# Antibody substitutions against a carboxymuconolactone decarboxylase family protein

The target is a carboxymuconolactone decarboxylase family protein from Roseovarius indicus, possibly a single domain of it. The site is mostly helical and mixes hydrophobic and charged side chains.

Target sequence: MSEKHDAGMAVRRRVLGEAHVDRAEAAKTPLDAPFQEMITEGAWGTVWASDAISLRERSMLTLALLAATGNFEEIPMHIRATARTGASARDVAEAFQHVAV

Starting antibody Fv: VH: QVQLQQPGAELVRPGASVKLSCKASGYTLEDAYINWFKQRPDQGLEWIGRIILEYGVAHYNQKFKDKAILTVDRSSSTAYMQLSSLTSEDSAVYYCTRTLSYEFPGFPLGYWGQGTSVTVSS VL: DVVMTQTPLSLPVSLGDQASISCRSSQTLLHRFFGNNLHWYLQKPGQSPKLLIYKVSNRLSGVPDRFSGSGSGTDFTLKISRVEAEDLGVYFCSQNLGRTPTFGGGTKLEIK

Predicted complex (target, then binder):
Amino acid sequence: MSEKHDAGMAVRRRVLGEAHVDRAEAAKTPLDAPFQEMITEGAWGTVWASDAISLRERSMLTLALLAATGNFEEIPMHIRATARTGASARDVAEAFQHVAV
Amino acid sequence: QVQLQQPGAELVRPGASVKLSCKASGYTLEDAYINWFKQRPDQGLEWIGRIILEYGVAHYNQKFKDKAILTVDRSSSTAYMQLSSLTSEDSAVYYCTRTLSYEFPGFPLGYWGQGTSVTVSS
Amino acid sequence: DVVMTQTPLSLPVSLGDQASISCRSSQTLLHRFFGNNLHWYLQKPGQSPKLLIYKVSNRLSGVPDRFSGSGSGTDFTLKISRVEAEDLGVYFCSQNLGRTPTFGGGTKLEIK
Repeated sequence: MSEKHDAGMAVRRRVLGEAHVDRAEAAKTPLDAPFQEMITEGAWGTVWASDAISLRERSMLTLALLAATGNFEEIPMHIRATARTGASARDVAEAFQHVAV
Repeated sequence: QVQLQQPGAELVRPGASVKLSCKASGYTLEDAYINWFKQRPDQGLEWIGRIILEYGVAHYNQKFKDKAILTVDRSSSTAYMQLSSLTSEDSAVYYCTRTLSYEFPGFPLGYWGQGTSVTVSS
Repeated sequence: DVVMTQTPLSLPVSLGDQASISCRSSQTLLHRFFGNNLHWYLQKPGQSPKLLIYKVSNRLSGVPDRFSGSGSGTDFTLKISRVEAEDLGVYFCSQNLGRTPTFGGGTKLEIK
């Protein structure tokens, strides 16, 4: 069990919530499990686990990047995550204004 | 296991409408987008649009905006696509599908319905 | 939209031959953390597309090692070292990054 996996899982639970992660882990299939591991170590354990900026700032950046790149499928989950990361509705609105400029 | 269940075939008349279903099972239905594709034998796979099951918010390929309406029934975890003013150009197999992960982008469409064959004939 | 161009459109082979399918994207598919966002599918007659290879070269569990993928950026190749009857069908390359997921036009692998 890698340190990146453990750190990634901890941050993933903090950001997306325990109930979400519990359901996702219980429902994993052999088809999707390798992709979830790439995300847990690569995104959560490598990028989101860093304390260089806050979880609030990471939520704002992630939402702006998803919108700017047209990755709309991932936006609703990351909006829900703002309840745990501390990004307010105003913060989200400000982040999206940067995409519009 | 995640499954997307579609009816096998629909035979319809020109000018009519048809409503195709895609019943999703598995976790995280409120977070899932259902994508829809059209496949004619010689034209490959065309993306029609996607809809989020939780909110019923749809995004469309501009080509299909006057042809397709995407809706959801959250209580049955079913996405629908209504095709209107049917012509022979609408005869195709229609697939619903979703990505293998949606926490971050860039992952393949891995869960596919079996497809619904729509035949428009007089 | 990212345009995916496959060649050839039809690839007649004898069983046991090597097969090679090319896919070119109109934009780079490289993601700095997750690699190149290029996937390969096989669609057999009457079936939905089935994922074979993800992120250029990674075979899904159960996919034989005679399938290999390579390439980067905008140019990608799928190779089948010894074609078997079960490999026949239409192969698609695909990307699912950005606003619209897109597929190549397909390559039909068929017996001569």

Every structure and binding effect here is computed, not measured. Numbering is sequential along each chain. Antibody residues are marked heavy or light, and all others belong to the target.

## Heavy Y111K

What happens when lysine replaces this CDR-H3 tyrosine?

Prediction: The variant scores far below the starting design. The tyrosine hydrogen-bonds to T29 and D32 and rests against L31 and D32. Lysine could pair with the aspartate, but no reliable pose emerges, suggesting that charge cannot replace the ring and hydroxyl.

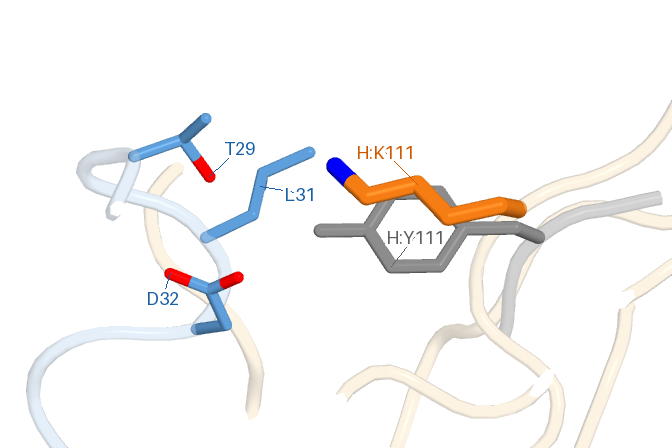
Heavy Y111K, with the old side chain gray, the new one orange, and target T29, L31 and D32 blue. Each close-up shows one of several predicted models, with close polar atoms joined by dashes; the text counts only contacts that most of the models share.

## Heavy Y33D and heavy F107Y

How do a CDR-H1 aspartate and a CDR-H3 tyrosine fare together?

Prediction: Predicted affinity is far lower. Heavy Y33 lies against E73 and P76, and heavy F107 against F35, M38 and I39. The variant's placement is uncertain. Repulsion from E73 or a hydroxyl in the hydrophobic patch could be responsible.

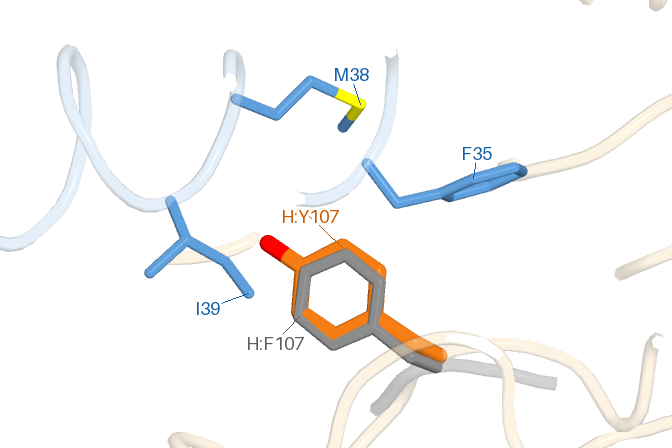
Heavy F107Y with target F35, M38 and I39.

## Heavy Y111F and light G98S

What follows from removing one hydroxyl and adding another?

Prediction: Predicted affinity decreases sharply. Phenylalanine cannot make the tyrosine's hydrogen bonds to T29 and D32, while serine might disturb the backbone bond from light G98 to N71. No dependable pose is available to check either idea.

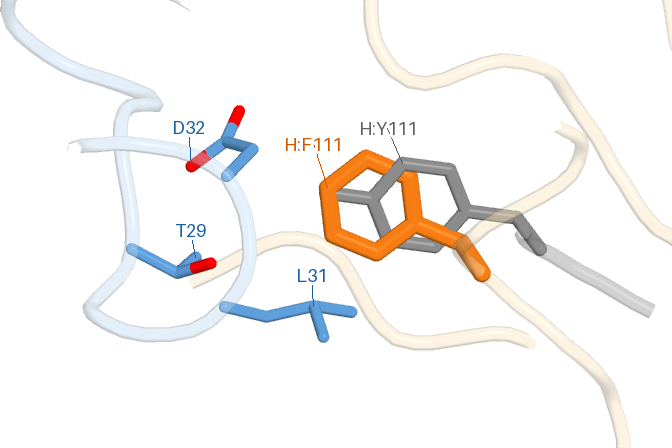
Heavy Y111F with target T29, L31 and D32.

## Heavy Y27F, heavy Y111I and light R99G

What do these changes across three loops do?

Prediction: They score far below the start. Heavy Y27 only grazes R23 and A27, light R99 bonds backbone to backbone with G70, and heavy Y111 holds T29 and D32. The variant has no convincing pose. Losing heavy Y111 is a plausible cause, though not isolated here.

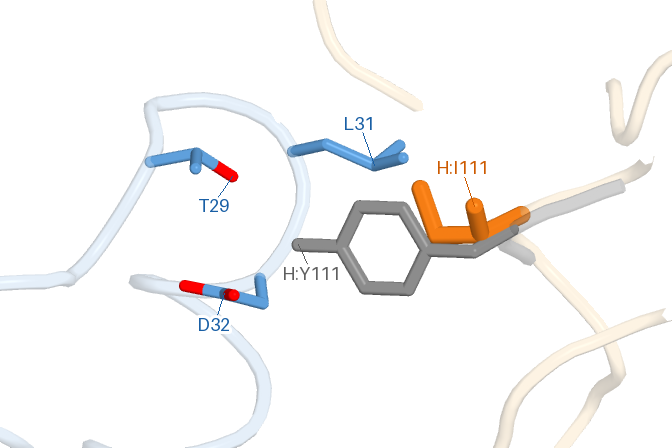
Heavy Y111I overlaid on the earlier pose, with target T29, L31 and D32.

## Heavy F104V

What does a smaller hydrophobic residue do in mid CDR-H3?

Prediction: Predicted affinity is about unchanged, and phenylalanine stays. Its ring touches I39, A43, W44, W48 and H78, whereas valine reaches only I39. New contacts may compensate: heavy E30 with R80, heavy D31 with P76, and heavy Y102 with E73.

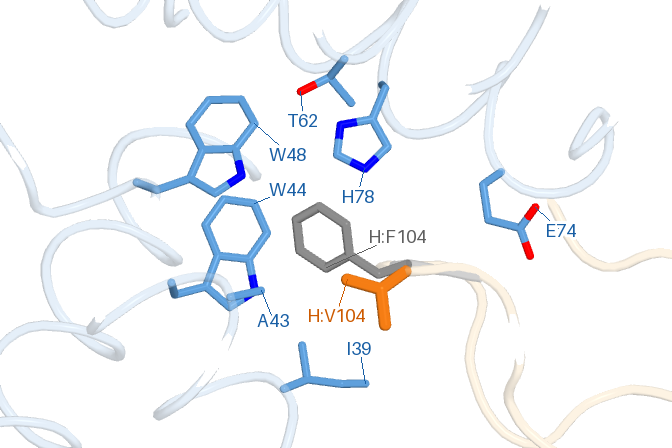
Heavy F104V with target I39, A43, W44, W48 and H78.

## Heavy Y33G

What if this CDR-H1 side chain is removed entirely?

Prediction: Predicted affinity increases greatly, and this becomes the working design. Ring contacts with E73 and P76 give way to a backbone hydrogen bond to E73, perhaps because glycine lets the carboxylate approach. Light H31 and light F34 also gain T69, and light F33 trades V47 for L65.

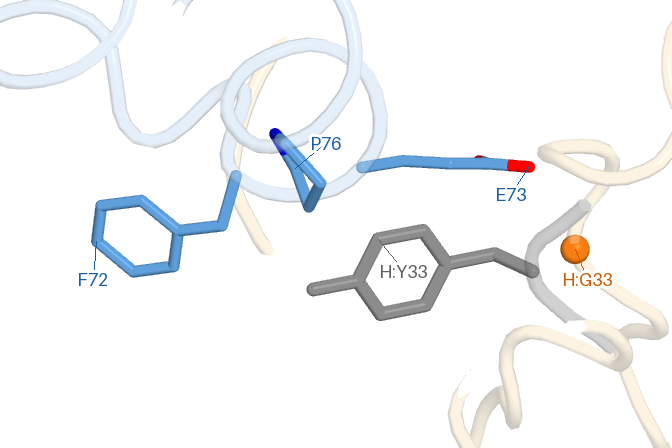
Heavy Y33G with target F72, E73 and P76.

## Heavy D31E and heavy P105I

How does a longer acid combine with the replacement of a proline?

Prediction: The pair scores far below the working design. Heavy position 31 loses its R80 salt bridge, and heavy position 105 keeps E74 but loses L66 and N71. The pose shifts, breaking backbone bonds from heavy G33 to E73 and heavy E103 to H78. A new bridge from heavy E54 to R80 apparently cannot compensate.

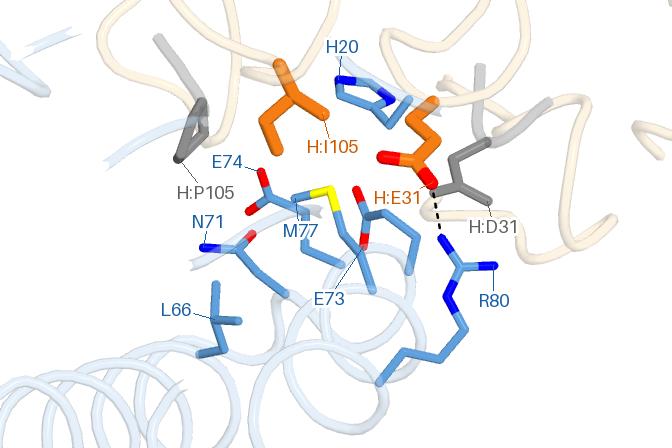
Heavy D31E and heavy P105I with target H20, L66, N71, E74, M77 and R80.

## Heavy Y111T

What happens with a hydroxyl on a shorter side chain?

Prediction: Predicted affinity is much lower. Threonine keeps no stable contact with the target, so the tyrosine's hold on T29, L31 and D32 probably depends on its reach.

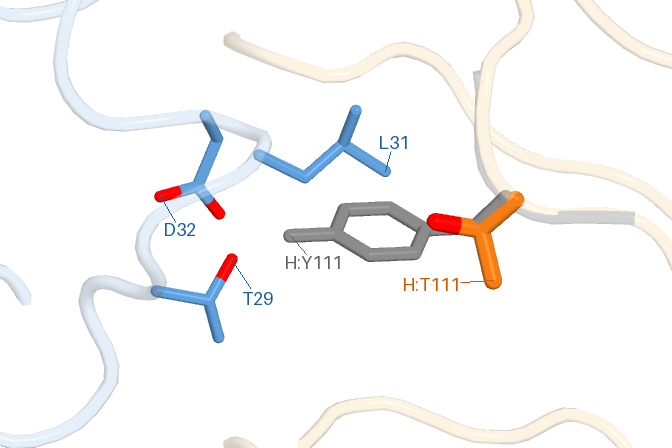
Heavy Y111T with target T29, L31 and D32.

## Heavy E30K and light L60Y

What comes of a charge reversal plus a larger CDR-L2 residue?

Prediction: Predicted affinity decreases steeply. Heavy E30 forms a salt bridge with R23, and light L60 sits against L31 and F35. The variant cannot be placed reliably. Lysine may repel R23, or tyrosine may crowd its neighbours.

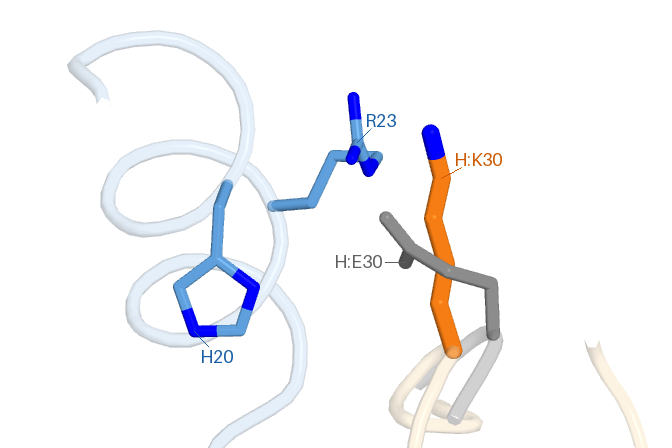
Heavy E30K overlaid on the earlier pose, with target H20 and R23.

## Heavy A32R, heavy R50N and light R32I

What if one arginine is added and two are removed?

Prediction: The variant scores above the working design and replaces it. Heavy position 50 exchanges its E73 salt bridge for a hydrogen bond. Heavy R32 only brushes D32 and E73, and light position 32 has no stable contact before or after. Elsewhere, heavy Y102 gains A24 and light R99 bonds to the T69 backbone, while some packing is lost. These contacts do not clearly explain the gain.

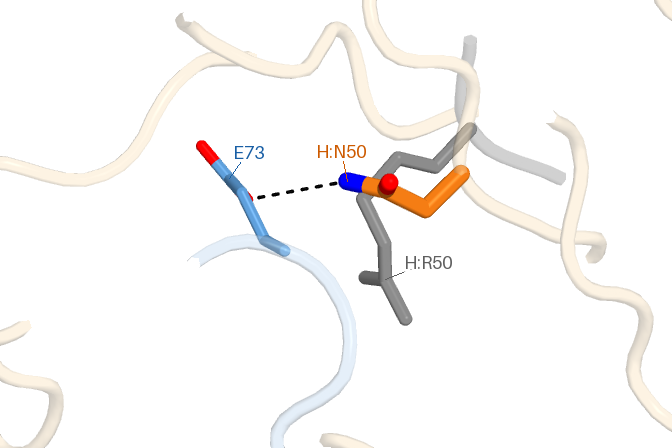
Heavy R50N with target E73.

## Heavy Y111W

How does a larger aromatic ring compare?

Prediction: Predicted affinity is lower. Tryptophan lies against T29, L31 and D32 but makes neither of the tyrosine's hydrogen bonds. Packing alone seems to do only part of the job.

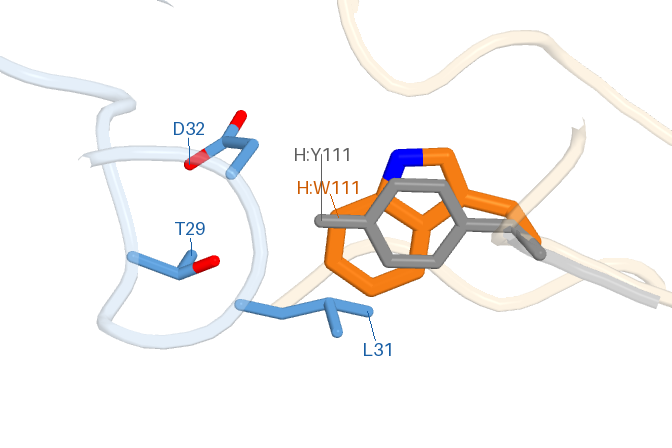
Heavy Y111W with target T29, L31 and D32.

## Light G98L

What does added bulk do in CDR-L3?

Prediction: The variant scores about level with the working design, which keeps glycine. Glycine skims T69, G70 and N71, and leucine skims only T69. Light F33 and light F34 gain packing without evident net benefit.

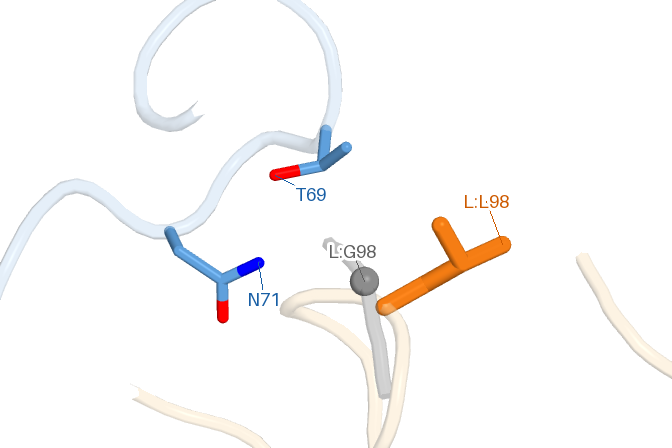
Light G98L with target T69 and N71.

## Heavy E103K

What happens when this CDR-H3 charge is reversed?

Prediction: Predicted affinity is far lower. The glutamate forms a salt bridge with R12, hydrogen-bonds to H20, Q36 and W44, and touches L16 and M77. Lysine yields no trustworthy pose, probably because it brings positive charge to a pocket suited to an anion.

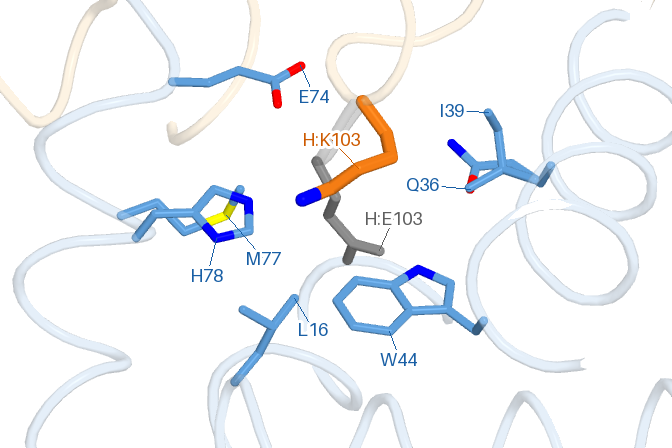
Heavy E103K with target L16, Q36, W44, M77 and H78.

## Heavy L100G and light L97F

What if one leucine becomes glycine and another phenylalanine?

Prediction: Predicted affinity increases, and both substitutions join the working design. Heavy position 100 gives up its packing against L31, D32 and F35, while light position 97 newly reaches T69 and N71. Heavy R32 now forms salt bridges with E73 and E74. Glycine may make room for that arginine, but neither substitution is tested alone.

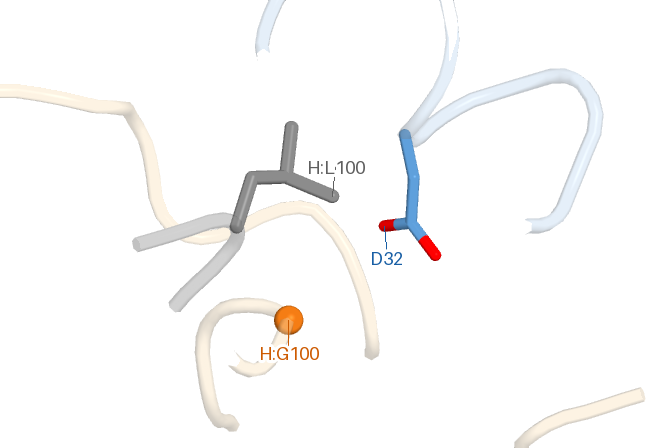
Heavy L100G with target D32, the old binder overlaid on the new pose.

## Light I32F

How does an aromatic ring fare at this CDR-L1 position?

Prediction: Predicted affinity hardly moves, and isoleucine stays. By now it touches L65 and T69, whereas phenylalanine makes no lasting contact. That packing appears to contribute little.

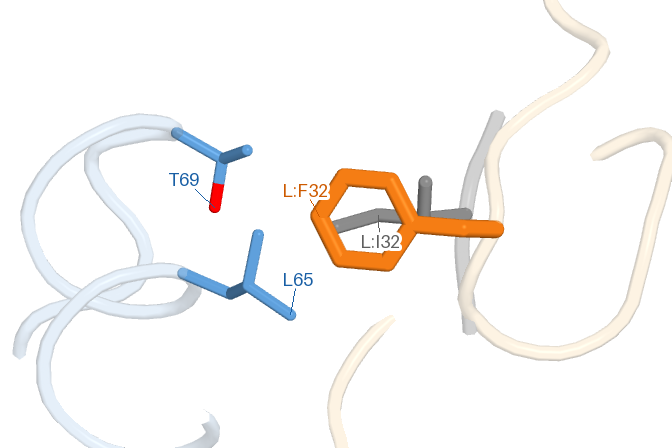
Light I32F with target L65 and T69.

## Heavy R32S, heavy E103M and light F97H

What follows from removing two charges and introducing histidine?

Prediction: The variant scores far below the working design. Serine loses the salt bridges to E73 and E74. Methionine touches E73, E74 and M77 but lacks the glutamate's polar network, and histidine loses T69 and N71. Any of these losses could contribute.

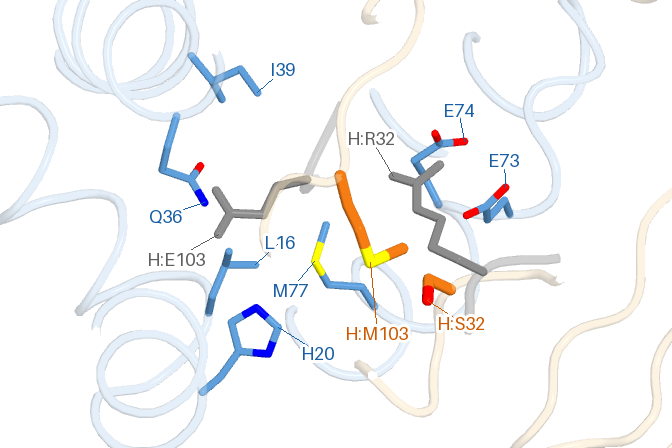
Heavy E103M and heavy R32S with target L16, H20, Q36, E73, E74 and M77.

## The final design

The best design carries heavy A32R, Y33G, R50N and L100G, with light R32I and L97F. Its predicted affinity is far higher than that of the starting design, and its interface is modelled with confidence.

Final sequence: VH: QVQLQQPGAELVRPGASVKLSCKASGYTLEDRGINWFKQRPDQGLEWIGNIILEYGVAHYNQKFKDKAILTVDRSSSTAYMQLSSLTSEDSAVYYCTRTGSYEFPGFPLGYWGQGTSVTVSS VL: DVVMTQTPLSLPVSLGDQASISCRSSQTLLHIFFGNNLHWYLQKPGQSPKLLIYKVSNRLSGVPDRFSGSGSGTDFTLKISRVEAEDLGVYFCSQNFGRTPTFGGGTKLEIK

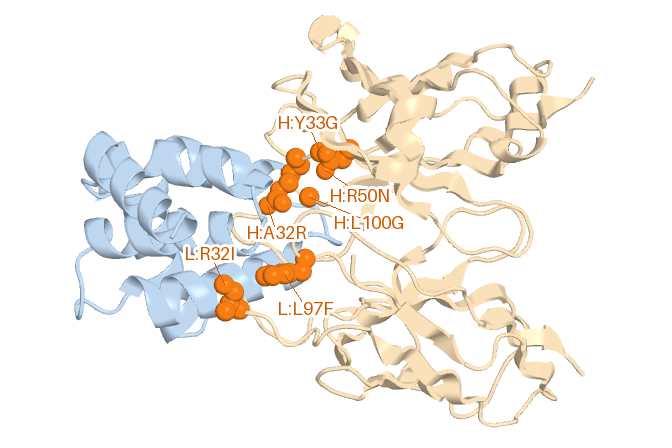
The final complex, with the target pale blue, the binder pale orange, and side chains that differ from the start as orange spheres.

## What this target wants

The predictions most clearly favor glutamate at heavy 103 for the pocket around R12, tyrosine at heavy 111 for T29 and D32, and glycine at heavy 33, whose backbone meets E73.

With support only from combined substitutions, they also favor heavy R32 facing E73 and E74, heavy N50 beside E73, a small heavy G100, and light F97 against T69 and N71. Similar evidence supports keeping acidic heavy D31 near R80, heavy P105 against L66, and hydrophobic heavy F107 on F35, M38 and I39.

Heavy F104V, light G98L and light I32F are tolerated, so lost contacts need not lower predicted affinity. The predictions argue against positive charge at heavy 103 and against giving up the combined reach and hydroxyl of heavy Y111.